Client: The target is the protein-export chaperone SecB from Vibrio, with this sequence: MWEEQALRIKDINYPKLYVELNSSYDGDSEVVSTIAIQTAKSDLDESDNTVGVKMRAQFGFNHSESPESVQSDVPFWLEAQVEVVFEVSEENKTSIQEIDEWLENNSPRIVYPYLREAVHSLAAKSGLEDLTLPLLKL

The starting minibinder is: NLEIYISVFFWDGNKLSQGREIKNIQDKNGEILVSVDAKLRLRDGKLEIKISLSDEEEDREIEVTKDVDENITKEEIQEIVDELLEELQQ

Computed backbone of the complex, before any changes:
């Protein structure tokens, strides 16, 4: 796509960047680790013509919103969050449905590389070789 | 008995219109034991949910569309997701 004037990136934020090695991990047991990638997209905010896309990657968490979700028998814990705010141009007659469909089809491709890079960078700094998020058909 | 869980993820300050979670439960060698792909869409009072669950023995899928209040809360959506996931694991 050559035309970007209908939607453009207004902000890119990283609300959370976290990695911790588990000093208690002994490596002798068969360990089940949970790896989750989550995405969410907002409705259009008509007050400022913006829409948000948020992505999160988690390693070593059973449930993203509970303290009990942290797995104790894993080699590391990692979480990265990225938020992208898109601004919709007022000069287009693009319907809300067309904007929503464009974001659904295209925003994962735009946002995921930022998440993927963040995970790679966190892992590399912690000596976790080759931890890279998979290519996803989002 | 692996515990499988799907979190309804929200954009802070804005109402959720779509969400997706892709989750793998892996052994220590990185081999995938369970794979989950959950998609949610809330539009015009309709909540669409599709959950696919795959393990070494079988692939399972459930897809529903429910009429919901436009002001449905995250907690109410989470309850629906939890019920569907329990049904899928029967």
């Amino acid at each position: 796509m050559w035309e970007e004037q209908a939607l453009r990136i207004k902000d890119i934020n990283y609300p959370k960047l976290y990695v911790e090695l588990n000093s208690s991990y002994d490596g002798d047991s068969e360990v089940v680790s949970t790896i989750a990638i989550q995405t969410a997209k907002s409705d259009l905010d008509e007050s400022d013509n913006t829409v948000g896309v948020k992505m999160r990657a988690q390693f070593g968490f059973n449930h993203s919103e509970s303290p009990e979700s942290v797995q104790s028998d894993v080699p590391f814990w990692l979480e990265a969050q990225v938020e992208v705010v898109f601004e919709v141009s007022e000069e287009n007659k693009t319907s809300i449905q067309e904007i929503d469909e464009w974001l659904e089809n295209n925003s994962p491709r735009i946002v995921y590389p930022y998440l993927r890079e963040a995970v790679h960078s966190l892992a590399a700094k912690s000596g976790l070789e080759d931890l890279t998020l998979p290519l996803l058909k989002l | 008995n692996l515990e499988i869980y799907i979190s309804v993820f929200f954009w802070d300050g804005n109402k959720l219109s779509q969400g997706r979670e892709i989750k793998n439960i892996q052994d220590k060698n990185g081999e995938i034991l369970v794979s989950v792909d959950a998609k949610l869409r809330l539009r015009d009072g309709k909540l669409e949910i599709k959950i696919s669950l795959s393990d070494e023995e079988e692939d399972r899928e459930i897809e529903v569309t429910k009429d919901v209040d436009e002001n449905i809360t995250k907690e109410e959506i989470q309850e629906i997701v939890d019920e569907l996931l329990e049904e899928l694991q029967q």

Consultant: Every structure and binding outcome here comes from computation rather than experiment.

Client: What verdict would you give N24G with Q26E for binding the target?

Consultant: Very unfavourable; predicted binding falls sharply. Binder N24 and Q26 lie in the first strand, pairing backbone to backbone with target I35 and S33. The mutant has no reliable placement. Glycine may loosen the strand, but either mutation could be responsible.

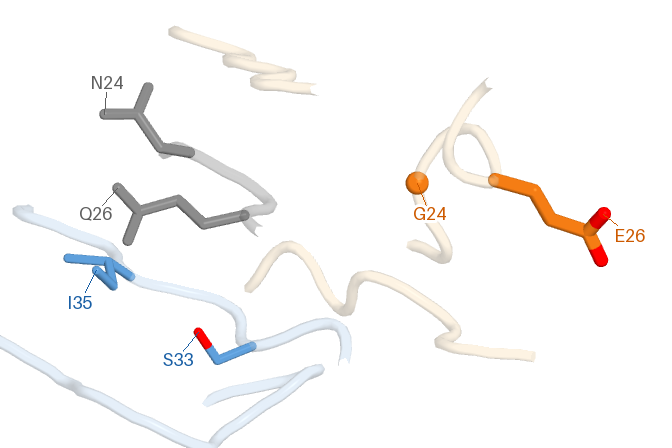
N24G and Q26E overlaid on the earlier pose near target S33 and I35, with old side chains gray, new ones orange and target residues blue. Dashes in these pictures mark polar contacts in a single prediction; the description keeps to bonds found in a majority of the models.

Client: What's the binding outcome of R20M with D27N?

Consultant: A large predicted reduction. Binder R20 pairs its backbone with target T39, while loop residue D27 only grazes target V31 and V32. Both charges disappear, and the model finds no dependable way to dock the mutant.

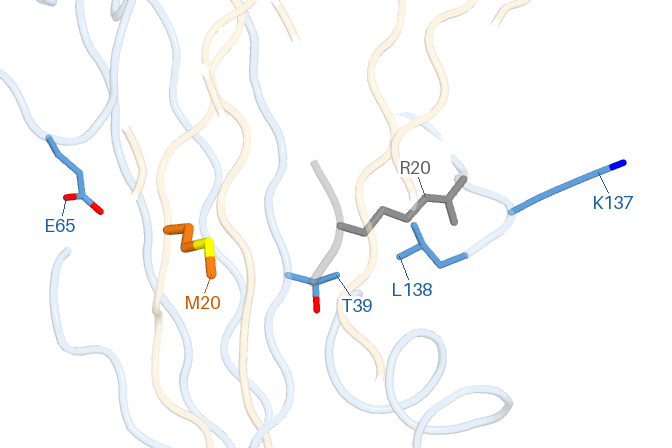
R20M overlaid on the earlier pose, with target T39, E65, K137 and L138.

Client: If we introduced R20K and I25R, should we expect the binder to improve?

Consultant: No, expect a steep decline, with the docking again uncertain. Lysine keeps the charge at binder position 20, while arginine adds one at I25, a strand residue that brushes target V32, S33 and T34. Losing arginine's shape or isoleucine's strand-friendly bulk could each matter.

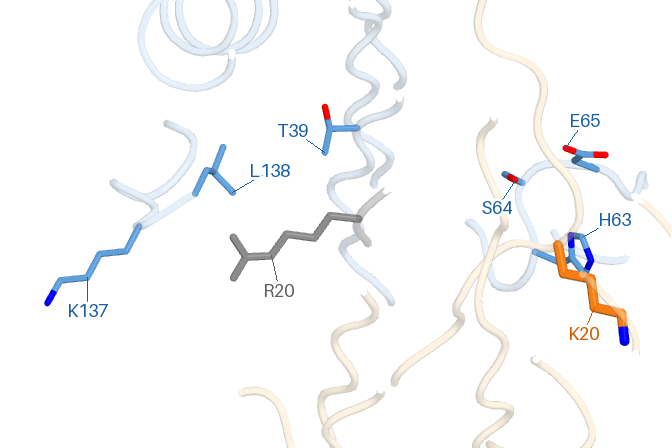
R20K overlaid on the earlier pose, with target T39, H63, S64, E65, K137 and L138.

Client: What verdict would you give Q26E with L33H?

Consultant: Strongly unfavourable; predicted binding goes down and no convincing complex forms. Binder Q26 pairs with target S33, and binder L33, in the second strand, hardly reaches target V32. Q26E has now appeared in two poor mutants, which casts suspicion on an acid there without isolating it.

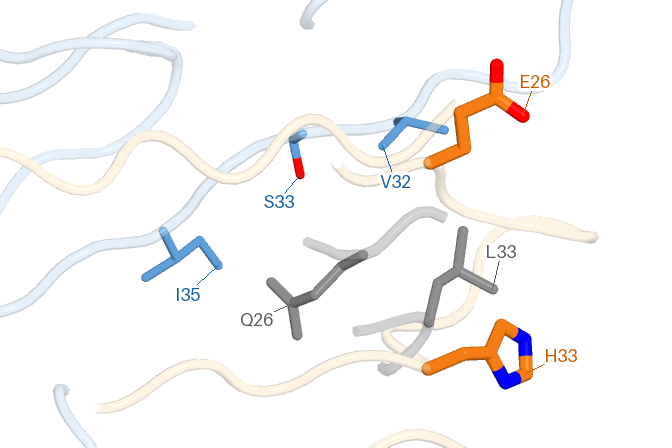
Q26E and L33H overlaid on the earlier pose, with target V32, S33 and I35.

Client: What's the binding outcome of N14G with E21R?

Consultant: A large reduction is predicted. Binder N14 is a loop residue skimming target S42, whereas E21 hydrogen-bonds to target Q38 and rests against it. Reversing that charge may spoil the contact, but the mutant's position is too uncertain to tell.

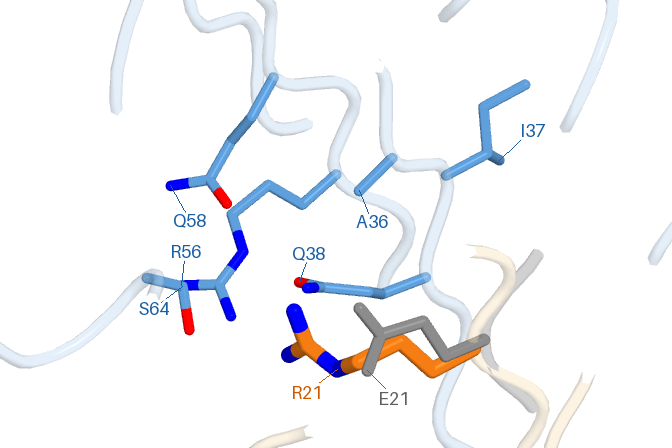
E21R overlaid on the earlier pose, with target A36, I37, Q38, R56, Q58 and S64.

Client: If we introduced Q26F, should we expect the binder to improve?

Consultant: Yes, improvement is expected. Binder F26 keeps the backbone bond to target S33 and adds packing against target I35. The ring probably covers that hydrophobic side chain better than glutamine can. Elsewhere, binder R43 gains a salt bridge to target E104, and binder S7 loses its hydrogen bond to target S64. This mutant becomes the running best.

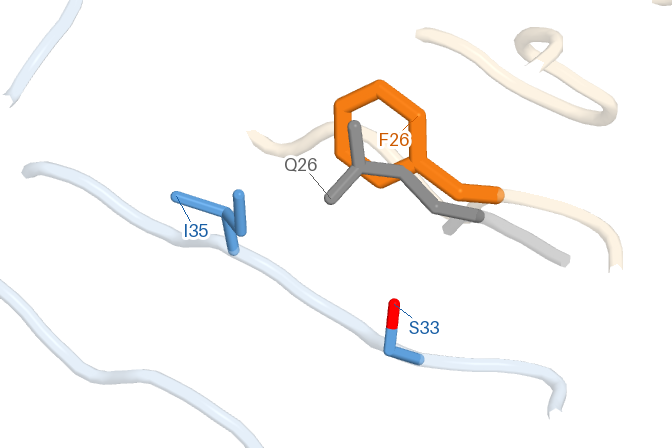
Q26F beside target S33 and I35.

Client: What verdict would you give F10W with D27M?

Consultant: Very unfavourable; modelled binding drops far below the running best. Binder loop residue F10 has a backbone hydrogen bond to target K54, while W10 lies against target K54, M55 and R56. Binder M27 goes from grazing target V31 to contacting S33 and I35, the usual partners of binder F26. The binder shifts, and its F9 and W11 lose some packing. The strand seems to slip along the target, so the new contacts may come at the expense of a better alignment.

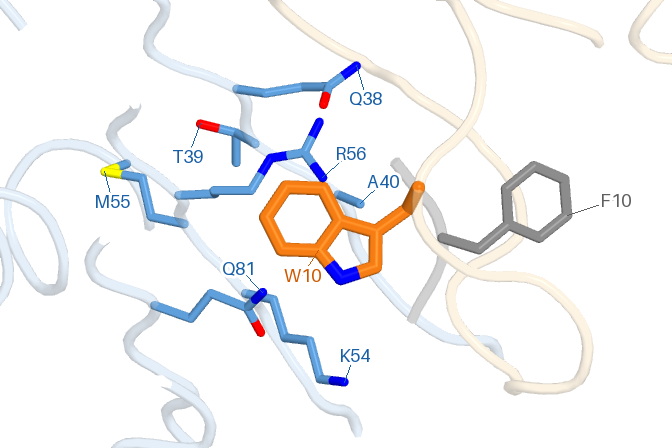
F10W with target Q38, T39, A40, K54, M55, R56 and Q81.

Client: What's the binding outcome of W11F with R41T?

Consultant: A predicted reduction. Binder W11, in a loop, covers target S42, G52, V53, K54, E83 and V85, and the smaller phenylalanine misses V85. In the binder's second strand, T41 cannot replace arginine's salt bridge to target E104, and binder R43 loses its bridge there too. Both the lost packing and the lost charge pairing plausibly contribute.

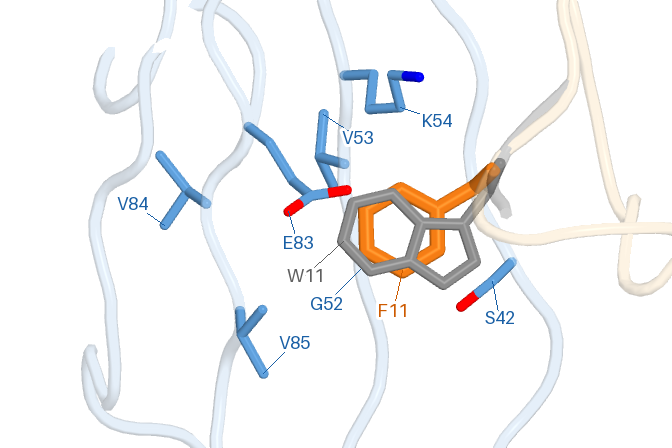
W11F with target S42, G52, V53, K54, E83, V84 and V85.

Client: If we introduced L33F, should we expect the binder to improve?

Consultant: No, expect a decline. Binder L33 has only a faint contact with target V32, and phenylalanine makes no lasting one. Binder K28 also loses its backbone bond to target V31, so the ring may disturb the neighbouring loop while offering nothing in return.

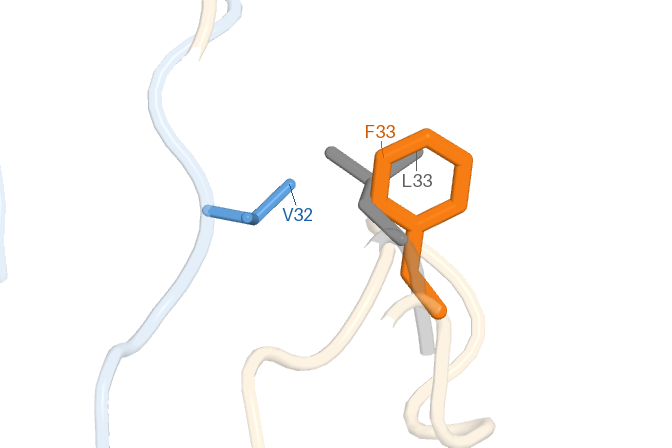
L33F near target V32.

Client: What verdict would you give K28L with K74E?

Consultant: Unfavourable; predicted binding goes down. Binder K28 forms a salt bridge with target E30 and a backbone bond with V31, while leucine merely leans on both. Binder K74, in the first helix, bridges to target E65, and glutamate gives that up. Removing two positive charges facing acids probably outweighs the few contacts gained elsewhere.

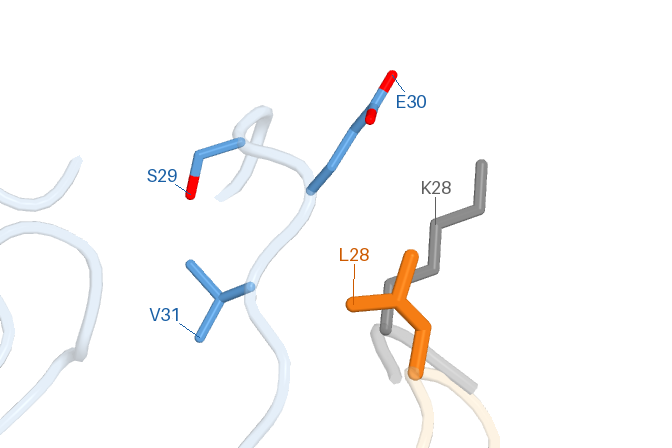
K28L with target S29, E30 and V31.

Client: What's the binding outcome of F9Q with R20H?

Consultant: A large predicted reduction, with no trustworthy docking. Binder F9 reaches from a loop onto target Q38, T39, A40, K54, M55 and R56. Polar glutamine may suit that packing site poorly, although the binder also loses R20, which pairs with target T39.

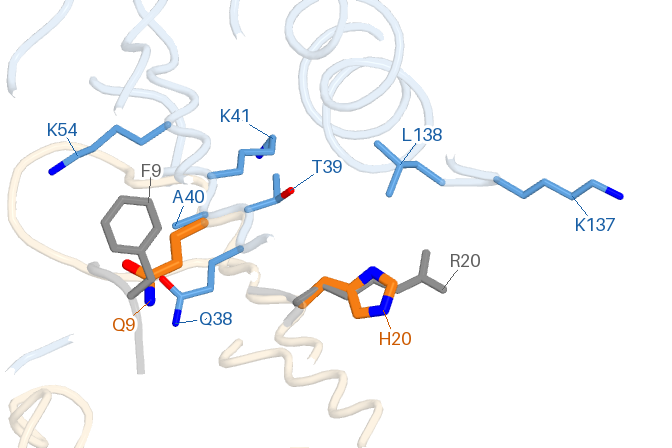
F9Q and R20H overlaid on the earlier pose, with target Q38, T39, A40, K41, K54, K137 and L138.

Client: If we introduced F9L and K23L, should we expect the binder to improve?

Consultant: Yes, improvement is expected. Binder L9 covers the same target residues as phenylalanine, so the site apparently needs no aromatic ring. In the first strand, binder K23 lies against target T34 and A36, and L23 against A36 and H63. Binder Y5 also gains a backbone bond to target H63. Hydrophobic packing may help, but neither mutation can take sole credit. Both join Q26F in the running best.

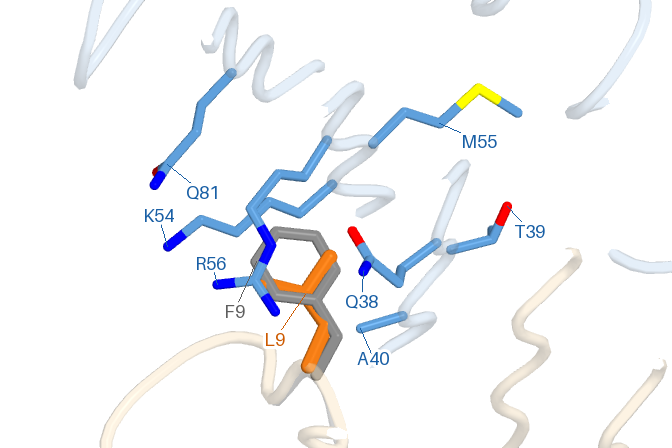
F9L with target Q38, T39, A40, K54, M55, R56 and Q81.

Client: What verdict would you give S7Y with I22L?

Consultant: Strongly unfavourable; computed binding falls and the placement becomes unreliable. Binder loop residue S7 has a backbone hydrogen bond to target R56 and sits against P67, while binder I22 pairs with target I37. Tyrosine may crowd the loop, or leucine may support the strand less well.

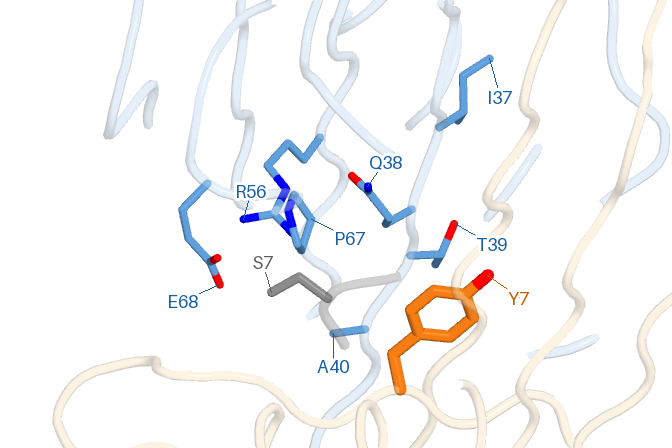
S7Y overlaid on the earlier pose, with target I37, Q38, T39, A40, R56, P67 and E68.

Client: What's the binding outcome of R20K with L33Q?

Consultant: A large reduction is predicted. In the running best, binder R20 also hydrogen-bonds to the backbone of target K137 and lies against L138. Lysine keeps only the pairing with target T39, and the binder shifts. Binder Q33 grazes target V32 just as leucine does. Arginine's longer reach and broader hydrogen-bonding head may matter, which fits all the R20 mutants, though each carries a second mutation.

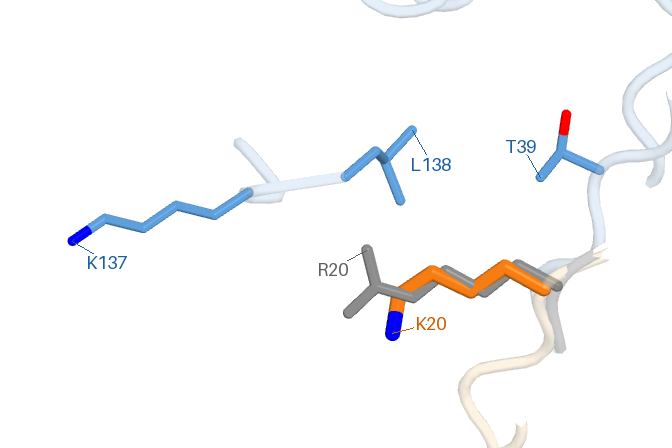
R20K with target T39, K137 and L138.

Client: If we introduced Q18Y, should we expect the binder to improve?

Consultant: No, expect no meaningful change. Binder position 18, in the first strand, keeps its backbone pairing and packing with target K41. Tyrosine trades glutamine's other hydrogen bonds, to target K41 and D100, for packing against E104. The exchange looks even, and the running best keeps Q18.

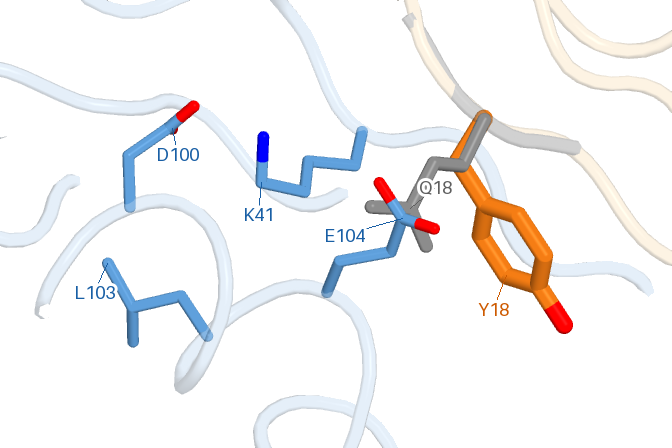
Q18Y with target K41, D100, L103 and E104.

Client: What verdict would you give S7E with N24F?

Consultant: Favourable; predicted binding goes up. Binder E7 replaces serine's contacts at target R56 and P67 with a salt bridge to R56 and a backbone hydrogen bond to Q38. Binder F24 keeps asparagine's backbone pairing with target I35, and binder R43 regains a bridge to target E104. The charge pair at R56 is an appealing explanation, but phenylalanine may also steady the strand. Both mutations enter the running best.

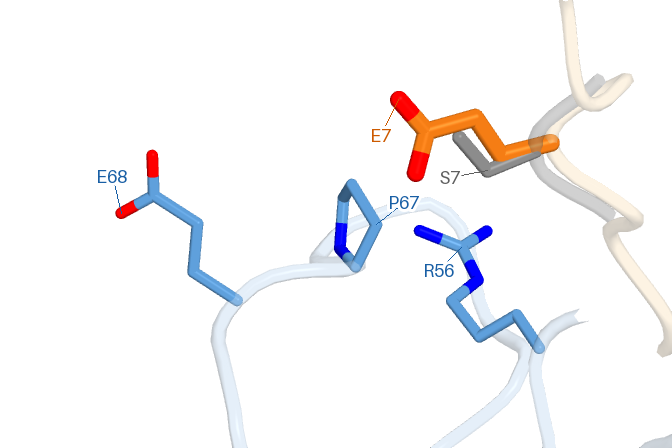
S7E with target R56, P67 and E68.

Client: What's the binding outcome of L9F with I22V?

Consultant: A large predicted reduction. Binder F9 touches the same target residues as leucine, and V22 still pairs with target I37. Binder E7 loses its bond to target Q38, and binder L16 its packing on target A40. Those small changes do not readily explain such a drop.

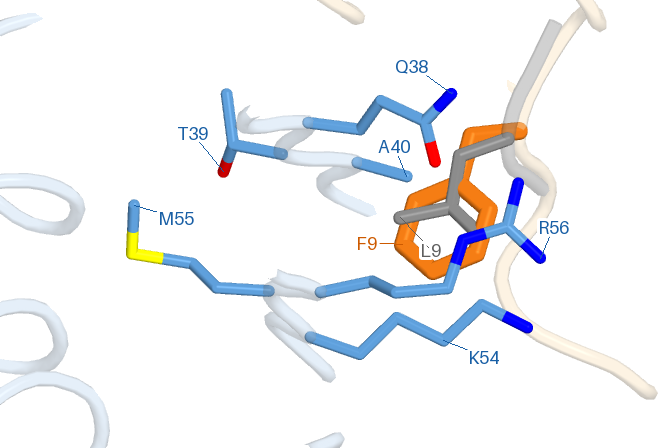
L9F with target Q38, T39, A40, K54, M55 and R56.

Client: Which design is best overall?

Consultant: The one carrying S7E, F9L, K23L, N24F and Q26F. It is predicted to bind far better than the start, with a confidently modelled interface. Its sequence is: NLEIYIEVLFWDGNKLSQGREILFIFDKNGEILVSVDAKLRLRDGKLEIKISLSDEEEDREIEVTKDVDENITKEEIQEIVDELLEELQQ

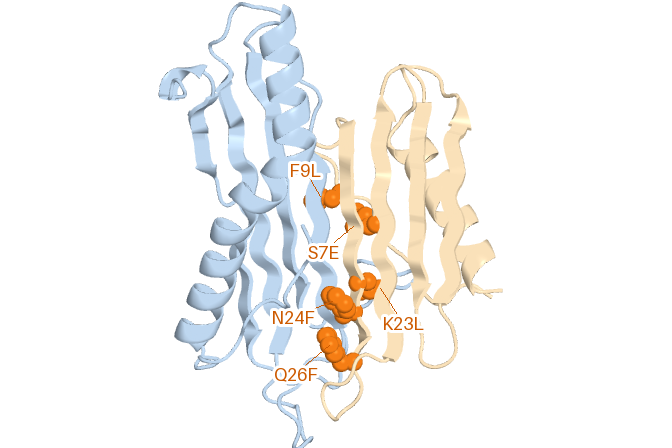
The final complex, with the target pale blue, the binder pale orange and side chains that differ from the start as orange spheres.

Client: What does this target want from a binder?

Consultant: The predictions favour a strand that pairs backbone to backbone along target S33 to K41, through binder positions 17, 18, 20, 22, 24 and 26. They favour hydrophobic packing along and beside it: binder F26 on target I35, L23 near target A36 and H63, L9 between the target stretches Q38 to A40 and K54 to R56, and W11 reaching target V85. Only Q26F shows its predicted benefit on its own.

Around that core, they favour complementary charges: binder E7 facing target R56, and binder R41 and R43 facing the acidic helix at target D100 and E104. Binder R20, which reaches the backbone of target K137, and E21, which bonds to target Q38, look worth keeping, as does I22. Binder position 18 accepts glutamine or tyrosine.

The predictions disfavour phenylalanine at binder position 33. On the weaker evidence of paired mutations, they also argue against glycine in the pairing strand, polar or charged replacements at binder positions 9 and 26, removing the lysines at 28 and 74, and changes that slide the strand out of alignment.